User: The target is a bacterial ester cyclase: MAADQHEALIRAYIDEVFNGHRVKALEKYWDEDLTSHWLGMETIHGLPAWRAAMEGFFAAFPDAAYTLDDMFFAGDRGVWRGHWQATQQGDWQGIAASGRNVTWTVIIIGRFAGGKLREDWVELDRLGLFQQLGCIPTGS

The starting nanobody, numbered sequentially along its chain, is: EVQLVESGGGLVQTGDSLRLSCAASGSISGAYFLAWFRQAPGKQRELVARVYDDDETEYADFAKVRFTISRDTAKQTVYLQMSSLRPEDTAVYYCAVSLGGKHYWGQGTQVTVSS

This is the structural model for those sequences.
Amino acid sequence: MAADQHEALIRAYIDEVFNGHRVKALEKYWDEDLTSHWLGMETIHGLPAWRAAMEGFFAAFPDAAYTLDDMFFAGDRGVWRGHWQATQQGDWQGIAASGRNVTWTVIIIGRFAGGKLREDWVELDRLGLFQQLGCIPTGS
Amino acid sequence: EVQLVESGGGLVQTGDSLRLSCAASGSISGAYFLAWFRQAPGKQRELVARVYDDDETEYADFAKVRFTISRDTAKQTVYLQMSSLRPEDTAVYYCAVSLGGKHYWGQGTQVTVSS
């Protein structure tokens, strides 16, 4: 019962926000006092900061498209694994627009409370992404 | 699968109006959003206007008063009506469609607004 509801929420979230870029809809999916953890970056607190981060991402990658590869739910947790495809058309995180096509994997663990996301942990292949953007030397 | 072809761009004067069209090669009635973006030389591509499948619209601040997005699903076409054009509106304008979990983009049409 709860797992079915959480799966439906995440599928709608992916459709509306990840692929629809409908950032103003974030309040349907996220608690106002959310926390989003990103490895090696400052933790994002609250819906306004999260909205700004997503707006910045879609501004830099206006063609960003997400493919869901796997998902599962247990208790108050859910996991969705997928990958992005995008072209960097704008400046992002201090990286000048490169025009490069990029693809990277991401695993997100979400914690649900009150029928919404309250907290998540985002793990992505940042090394691969930054190498494709031309910011980090590739091997050999 | 969906190809998008923009048309209606050109050279116009400050204060003119212009209507851009985007013809789709297939049905767009199931699209999650239909949108127009623009990109000026040396600048990032930016949203101009978007319409969602529930008819909710989103406009950039510079477009809210002067531009209107619309669609004609019978003709598989997306429009951008632009009025009171200014030199800073000079850009390549791109049509975009989100359909079936995929994003489709046109090749763009140039709009040049002279002073």
């Amino acid at each position: 019962m709860a797992a079915d509801q959480h799966e439906a929420l995440i599928r709608a979230y992916i459709d509306e926000v990840f692929n629809g870029h409908r950032v103003k809809a974030l309040e349907k999916y996220w608690d106002e006092d959310l926390t989003s953890h990103w490895l090696g970056m400052e933790t994002i607190h609250g819906l306004p900061a999260w909205r700004a981060a997503m707006e910045g991402f879609f501004a830099a990658f206006p063609d960003a498209a997400y493919t869901l590869d796997d998902m599962f739910f247990a208790g108050d947790r859910g996991v969705w694994r997928g990958h992005w495809q995008a072209t960097q058309q704008g400046d992002w995180q201090g990286i000048a627009a490169s025009g490069r096509n990029v693809t990277w994997t991401v695993i997100i663990i979400g914690r649900f409370a009150g029928g919404k996301l309250r907290e998540d942990w985002v793990e992505l292949d940042r090394l691969g992404l930054f190498q494709q953007l031309g910011c980090i030397p590739t091997g050999s | 699968e969906v190809q998008l072809v923009e048309s209606g761009g050109g050279l116009v004067q400050t204060g003119d109006s212009l209507r851009l069209s985007c013809a789709a090669s297939g049905s767009i009635s199931g699209a999650y959003f239909l949108a127009w973006f623009r990109q000026a030389p040396g600048k990032q591509r930016e949203l101009v206007a978007r319409v969602y499948d529930d008819d909710e619209t989103e406009y950039a601040d510079f477009a809210k008063v002067r531009f209107t997005i619309s669609r004609d699903t019978a003709k598989q076409t997306v429009y951008l009506q632009m009025s009171s054009l200014r030199p800073e509106d000079t850009a390549v304008y791109y049509c975009a469609v989100s359909l079936g979990g995929k994003h489709y983009w046109g090749q763009g049409t140039q709009v040049t607004v002279s002073s």

Expert: All structures and binding outcomes here come from a prediction model, and none is an experimental measurement.

User: The first candidate is T57W. The nanobody's Thr57, in CDR2, only grazes the target's Lys24. How does it fare?

Expert: It scores below the starting design, which remains the reference. Trp57 finds no lasting contact, so the added bulk seems to bring nothing to the interface.

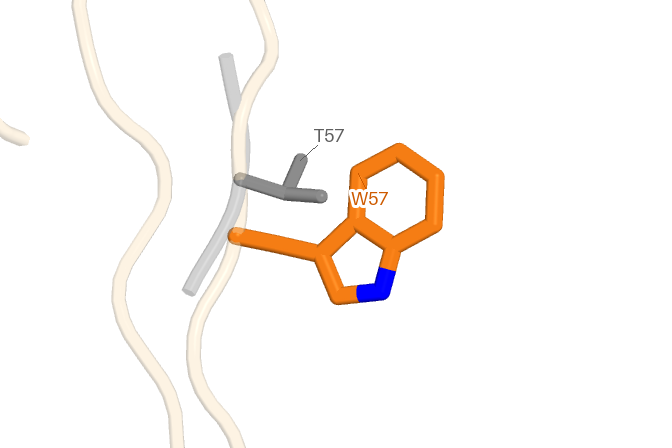
T57W has no target residue close enough to draw; close-ups show old side chains in gray, new ones in orange and target residues in blue. Only one of the repeated predictions is pictured each time, with dashes for its possible hydrogen bonds; a bond that most other predictions lack is treated as absent in the text.

User: What about F33S? Phe33, in CDR1, rests against the target's Gly20.

Expert: That brings a large predicted loss, and the model cannot place the nanobody reliably. Glycine has no side chain, so a ring can lie close to its backbone, and serine is probably too small to cover that surface.

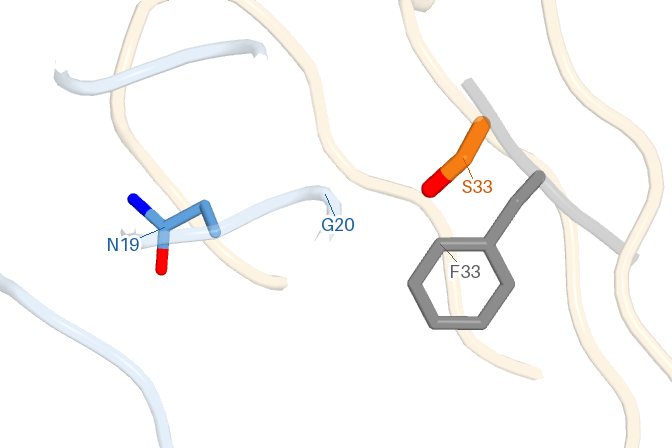
F33S is shown with the target's Asn19 and Gly20.

User: And F33Y+Y52L? Phe33 covers the target's Gly20, while Tyr52 in CDR2 leans on its Arg22.

Expert: The pair scores far below the reference, with no dependable pose. Tyrosine keeps the ring at 33, whereas leucine removes a flat face suited to arginine. That makes Y52L the likelier cause, though neither change is tested alone.

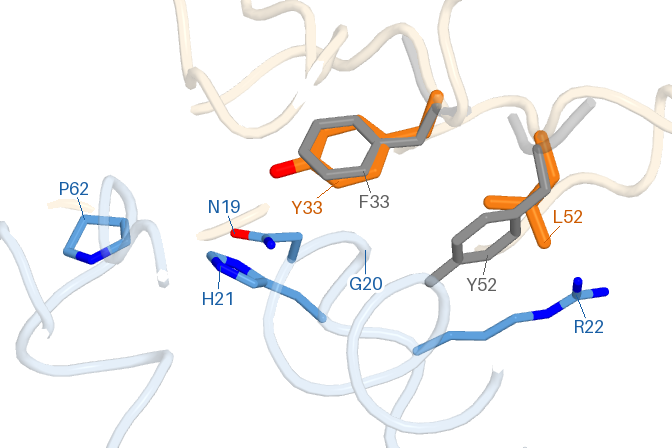
F33Y+Y52L is laid onto the reference pose, near the target's Gly20, His21 and Arg22.

User: Next is Y32W+E56K. Tyr32 in CDR1 brushes the target's Asp15 and Gly20, and Glu56 in CDR2 forms salt bridges with its Arg22 and Lys24.

Expert: The predicted loss is large, and the placement becomes uncertain. Lys56 would face two positive side chains, so repulsion is plausible, but the bulkier Trp32 may also contribute.

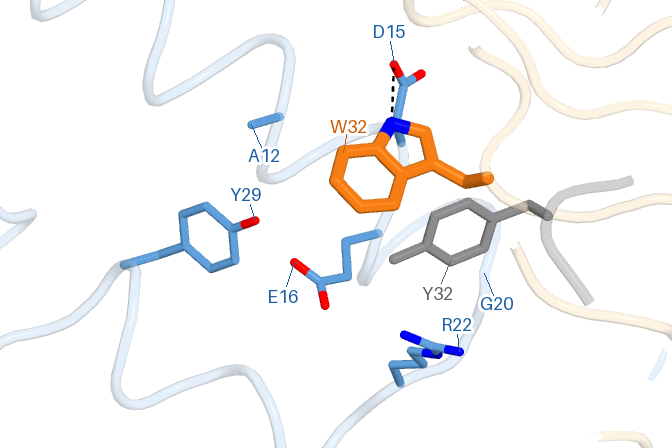
Y32W is shown among target residues including Asp15, Glu16 and Gly20.

User: How does F33L+E56W+G101L do? Phe33 lies on the target's Gly20, Glu56 pairs with its Arg22 and Lys24, and Gly101 in CDR3 just reaches its Asn19.

Expert: It scores far below the reference and yields no trustworthy complex. A ring, an acid and a flexible glycine all disappear together, and any of them could matter.

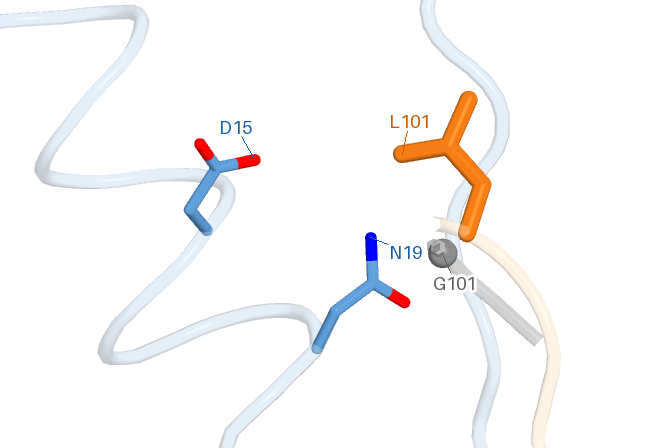
G101L is overlaid on the reference pose beside the target's Asp15 and Asn19.

User: What happens with S98R+G100S+H103F, all in CDR3? Ser98 skims the target's Asn19, and Gly100 has no steady partner. His103 hydrogen-bonds to the backbone of the target's Asn19 and Ala64 and sits against Asn19, His21 and Ala65.

Expert: This is a predicted gain, and the candidate becomes the reference. Arg98 takes over both backbone hydrogen bonds, adds another to Asn19 and rests on Ala65. Phe103 lies against the target's Pro62 and Asp63, while Ser100 makes no lasting contact.

Elsewhere, the nanobody's Tyr32 settles against Asn19 and its Thr57 backbone bonds to Lys24, though Trp105 loses touch with Asp63. The long arginine seems to do histidine's polar job while a ring covers the proline, but no single change can take the credit.

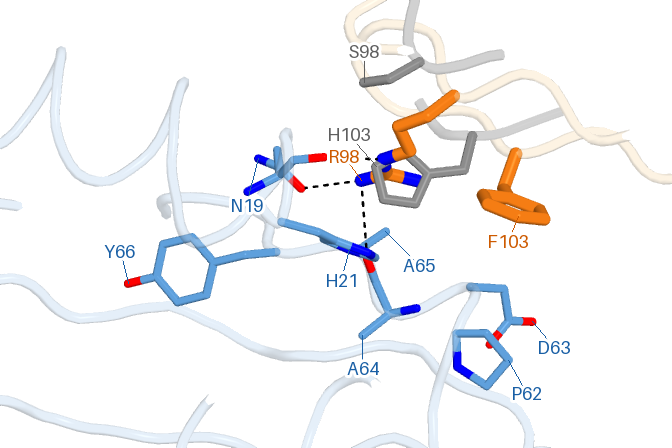
H103F and S98R are shown with the target's Asn19, His21 and Pro62 through Tyr66.

User: What about R50K? Arg50, in CDR2, has only a faint contact with the target's His21.

Expert: It scores above the reference and is carried forward. Lys50 also just grazes His21, but the nanobody's Tyr52 gains a hydrogen bond to that residue's backbone. The effect may be indirect, with the slimmer lysine letting its neighbors settle.

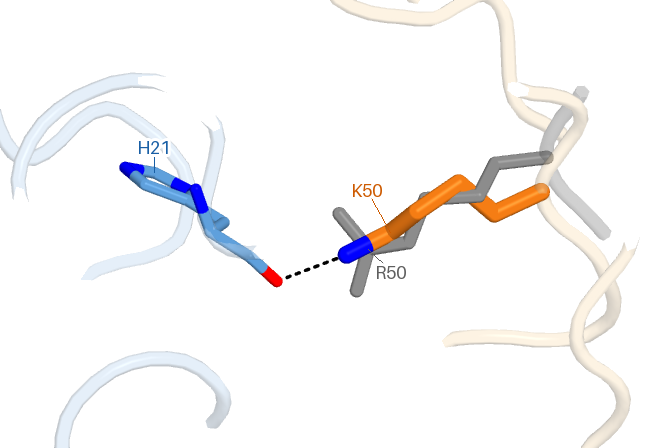
R50K is shown next to the target's His21.

User: And F103V? Phe103 lies across the target's Pro62 and Asp63.

Expert: A large predicted loss follows. Val103 still touches Asp63 but no longer reaches Pro62. Aromatic rings pack well against proline, and since this change comes alone, it suggests that contact matters.

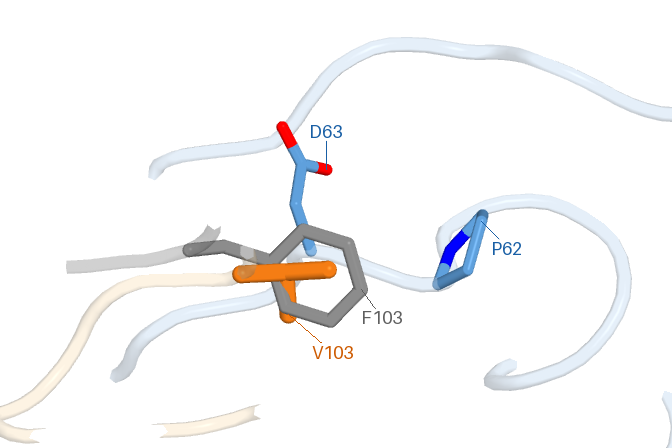
F103V is shown with the target's Pro62 and Asp63.

User: The next candidate is Y52F+F103W. Tyr52 bonds to the backbone of the target's His21 and leans on Arg22, while Phe103 covers its Pro62 and Asp63.

Expert: It scores far below the reference, without a reliable pose. Both positions stay aromatic, so a ring is apparently not enough. The missing hydroxyl at 52, the larger ring at 103, or both could be responsible.

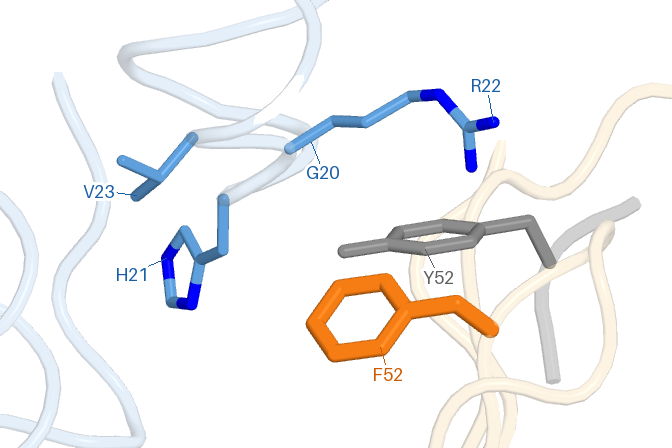
Y52F is shown beside the target's Gly20 through Val23.

User: How about F33I+R98M? Phe33 now touches the target's Gly20 and His21. Arg98 hydrogen-bonds to its Asn19 and Ala64 and rests on Ala65.

Expert: The model finds no convincing placement, and the predicted loss is large. Methionine has length but cannot donate arginine's hydrogen bonds, and isoleucine lacks a flat face. Their separate costs are unknown.

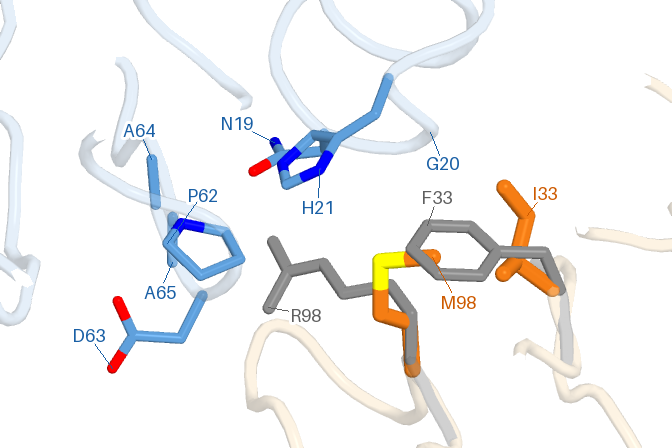
R98M and F33I are laid onto the reference pose, near the target's Asn19, Gly20, His21 and Ala64.

User: What of Y52S+D54Q+F103N? Tyr52 contacts the target's His21 and Arg22, Asp54 in CDR2 forms a salt bridge with that arginine, and Phe103 sits on its Pro62 and Asp63.

Expert: This candidate scores far below the reference, and its pose is unresolved. It gives up two rings and a charge, which probably weakens two patches of the interface at once.

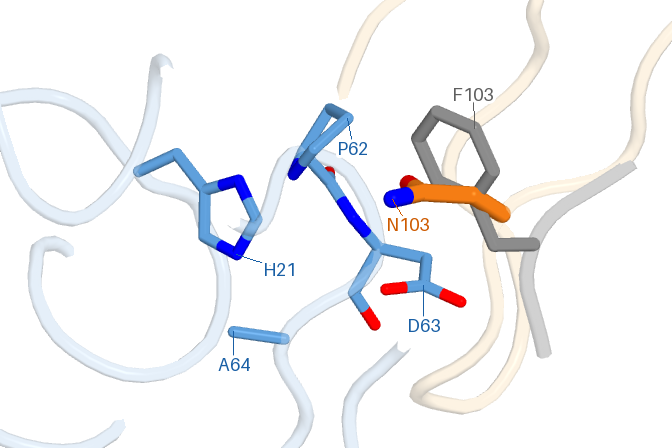
F103N is overlaid on the reference pose with the target's His21, Pro62, Asp63 and Ala64.

User: And F33I+F103D? The two phenylalanines cover the target's Gly20 and His21, and its Pro62 and Asp63, respectively.

Expert: The predicted loss is large, with no credible complex. Both rings are gone, and the new aspartate would sit near the target's Asp63, where like charges may repel.

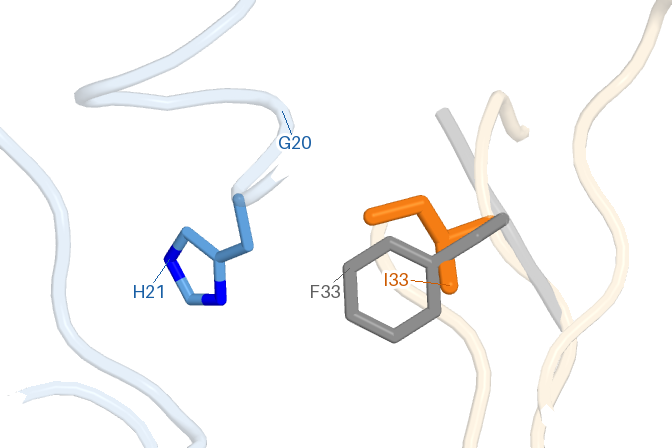
F33I is laid onto the reference pose beside the target's Gly20 and His21.

User: Next comes K50S+D54Q+F103Y. Lys50 grazes the target's His21, Asp54 pairs with its Arg22, and Phe103 rests on its Pro62 and Asp63.

Expert: It scores far below the reference and cannot be placed with confidence. Neutral glutamine gives up the salt bridge, a plausible cost. The shorter Ser50 or the hydroxyl on Tyr103 could also hurt, so this does not rule out tyrosine alone.

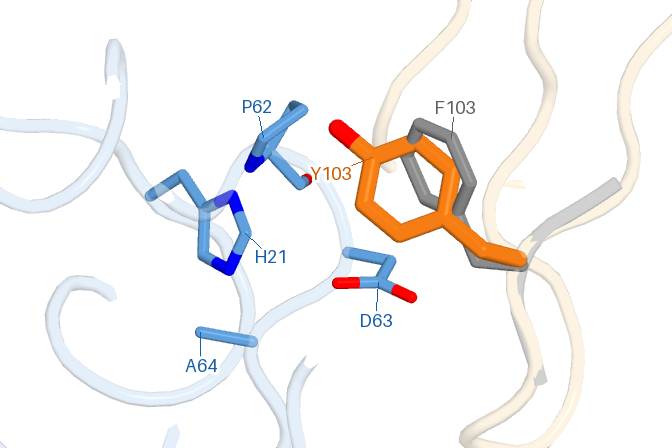
F103Y is superimposed on the reference pose, near the target's His21, Pro62, Asp63 and Ala64.

User: What about D53E+T57V+F103D? Asp53 in CDR2 forms a salt bridge with the target's Arg22, Thr57 lightly touches its Lys24, and Phe103 covers its Pro62 and Asp63.

Expert: There is a large predicted loss, and the nanobody shifts. None of the new residues holds a steady contact, and Tyr52 loses its bond to the target's His21.

The framework sits differently too. Gln44 leaves the target's Gly90 and Asp91 for its Gly99, the Arg45 backbone bonds to its Gln89, and Leu47 meets its Pro62. Losing Phe103 is a likely contributor, given F103V, but the other changes may share the blame.

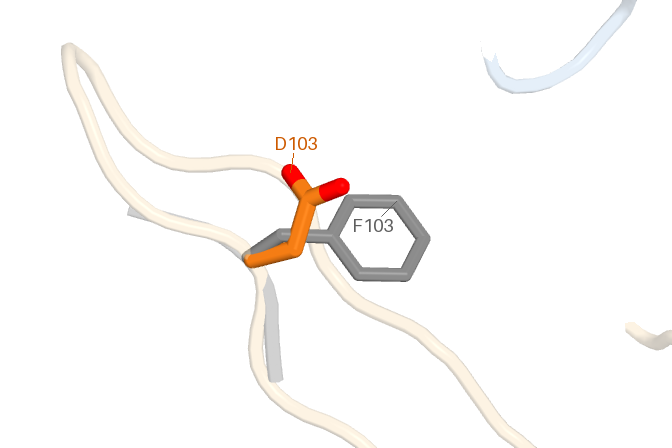
F103D is shown with the old binder laid onto the new pose and no target residue close enough to draw.

User: How does F33Y+E56D fare? Phe33 lies against the target's Gly20 and His21, and Glu56 forms salt bridges with its Arg22 and Lys24.

Expert: It scores above the reference and replaces it. Tyr33 keeps the packing and adds a hydrogen bond to His21, the shorter Asp56 keeps both salt bridges, and the nanobody's Arg98 now touches His21 too. The new hydroxyl may help, though the two changes are not separated. The result also adds to the suspicion of Y52L in the earlier F33Y candidate, although the background differs.

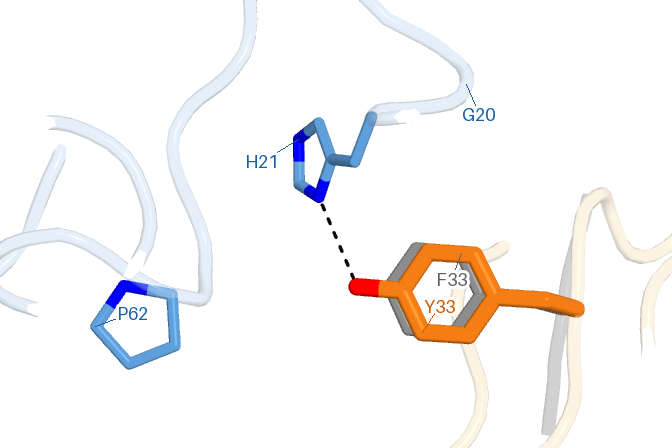
F33Y is shown with the target's Gly20, His21 and Pro62.

User: Which design is best overall?

Expert: That last candidate, which scores far above the start and has a confidently predicted interface. It carries F33Y+R50K+E56D+S98R+G100S+H103F, and its sequence is: EVQLVESGGGLVQTGDSLRLSCAASGSISGAYYLAWFRQAPGKQRELVAKVYDDDDTEYADFAKVRFTISRDTAKQTVYLQMSSLRPEDTAVYYCAVRLSGKFYWGQGTQVTVSS

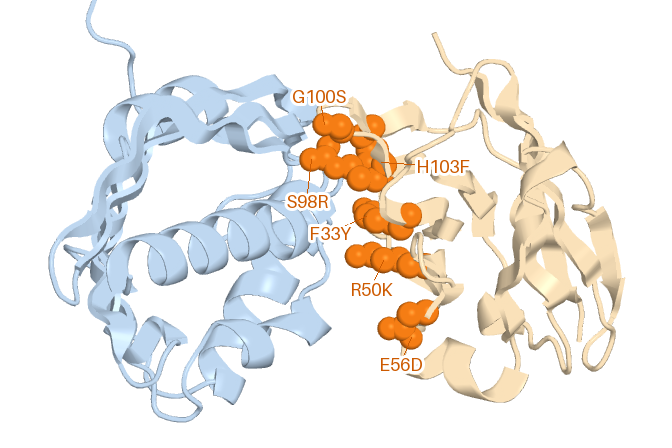
The final complex shows the target in pale blue, the nanobody in pale orange and side chains that differ from the start as orange spheres.

User: What does this target want from a binder?

Expert: The predictions favor rings and hydrogen-bond donors around the target's Asp15, Asn19, Gly20 and His21. The nanobody's Tyr32 bonds to Asp15, Tyr33 covers Gly20 and bonds to His21, and Arg98 reaches the backbone of Asn19 and Ala64. Lysine is preferred to arginine at 50, and in the final model it holds the backbone bond to His21.

The target's positive Arg22 and Lys24 suit an acidic CDR2. The nanobody's Asp53, Asp54 and Asp56 all pair with Arg22, Tyr52 rests against it, and Asp56 and the Thr57 backbone engage Lys24.

The target's Pro62 suits aromatic packing, supplied by Phe103 with the framework's Phe37 and Trp105. Nearby, the nanobody's Gln44 contacts the target's Gly90 and Asp91.

The clearest things to avoid are serine at 33, valine at 103 and tryptophan at 57, each a predicted loss on its own. Replacing Tyr52 or Arg98, removing the negative charge at 54 or 56, and other swaps of Phe103 also look unfavorable, though that evidence comes only from combined changes.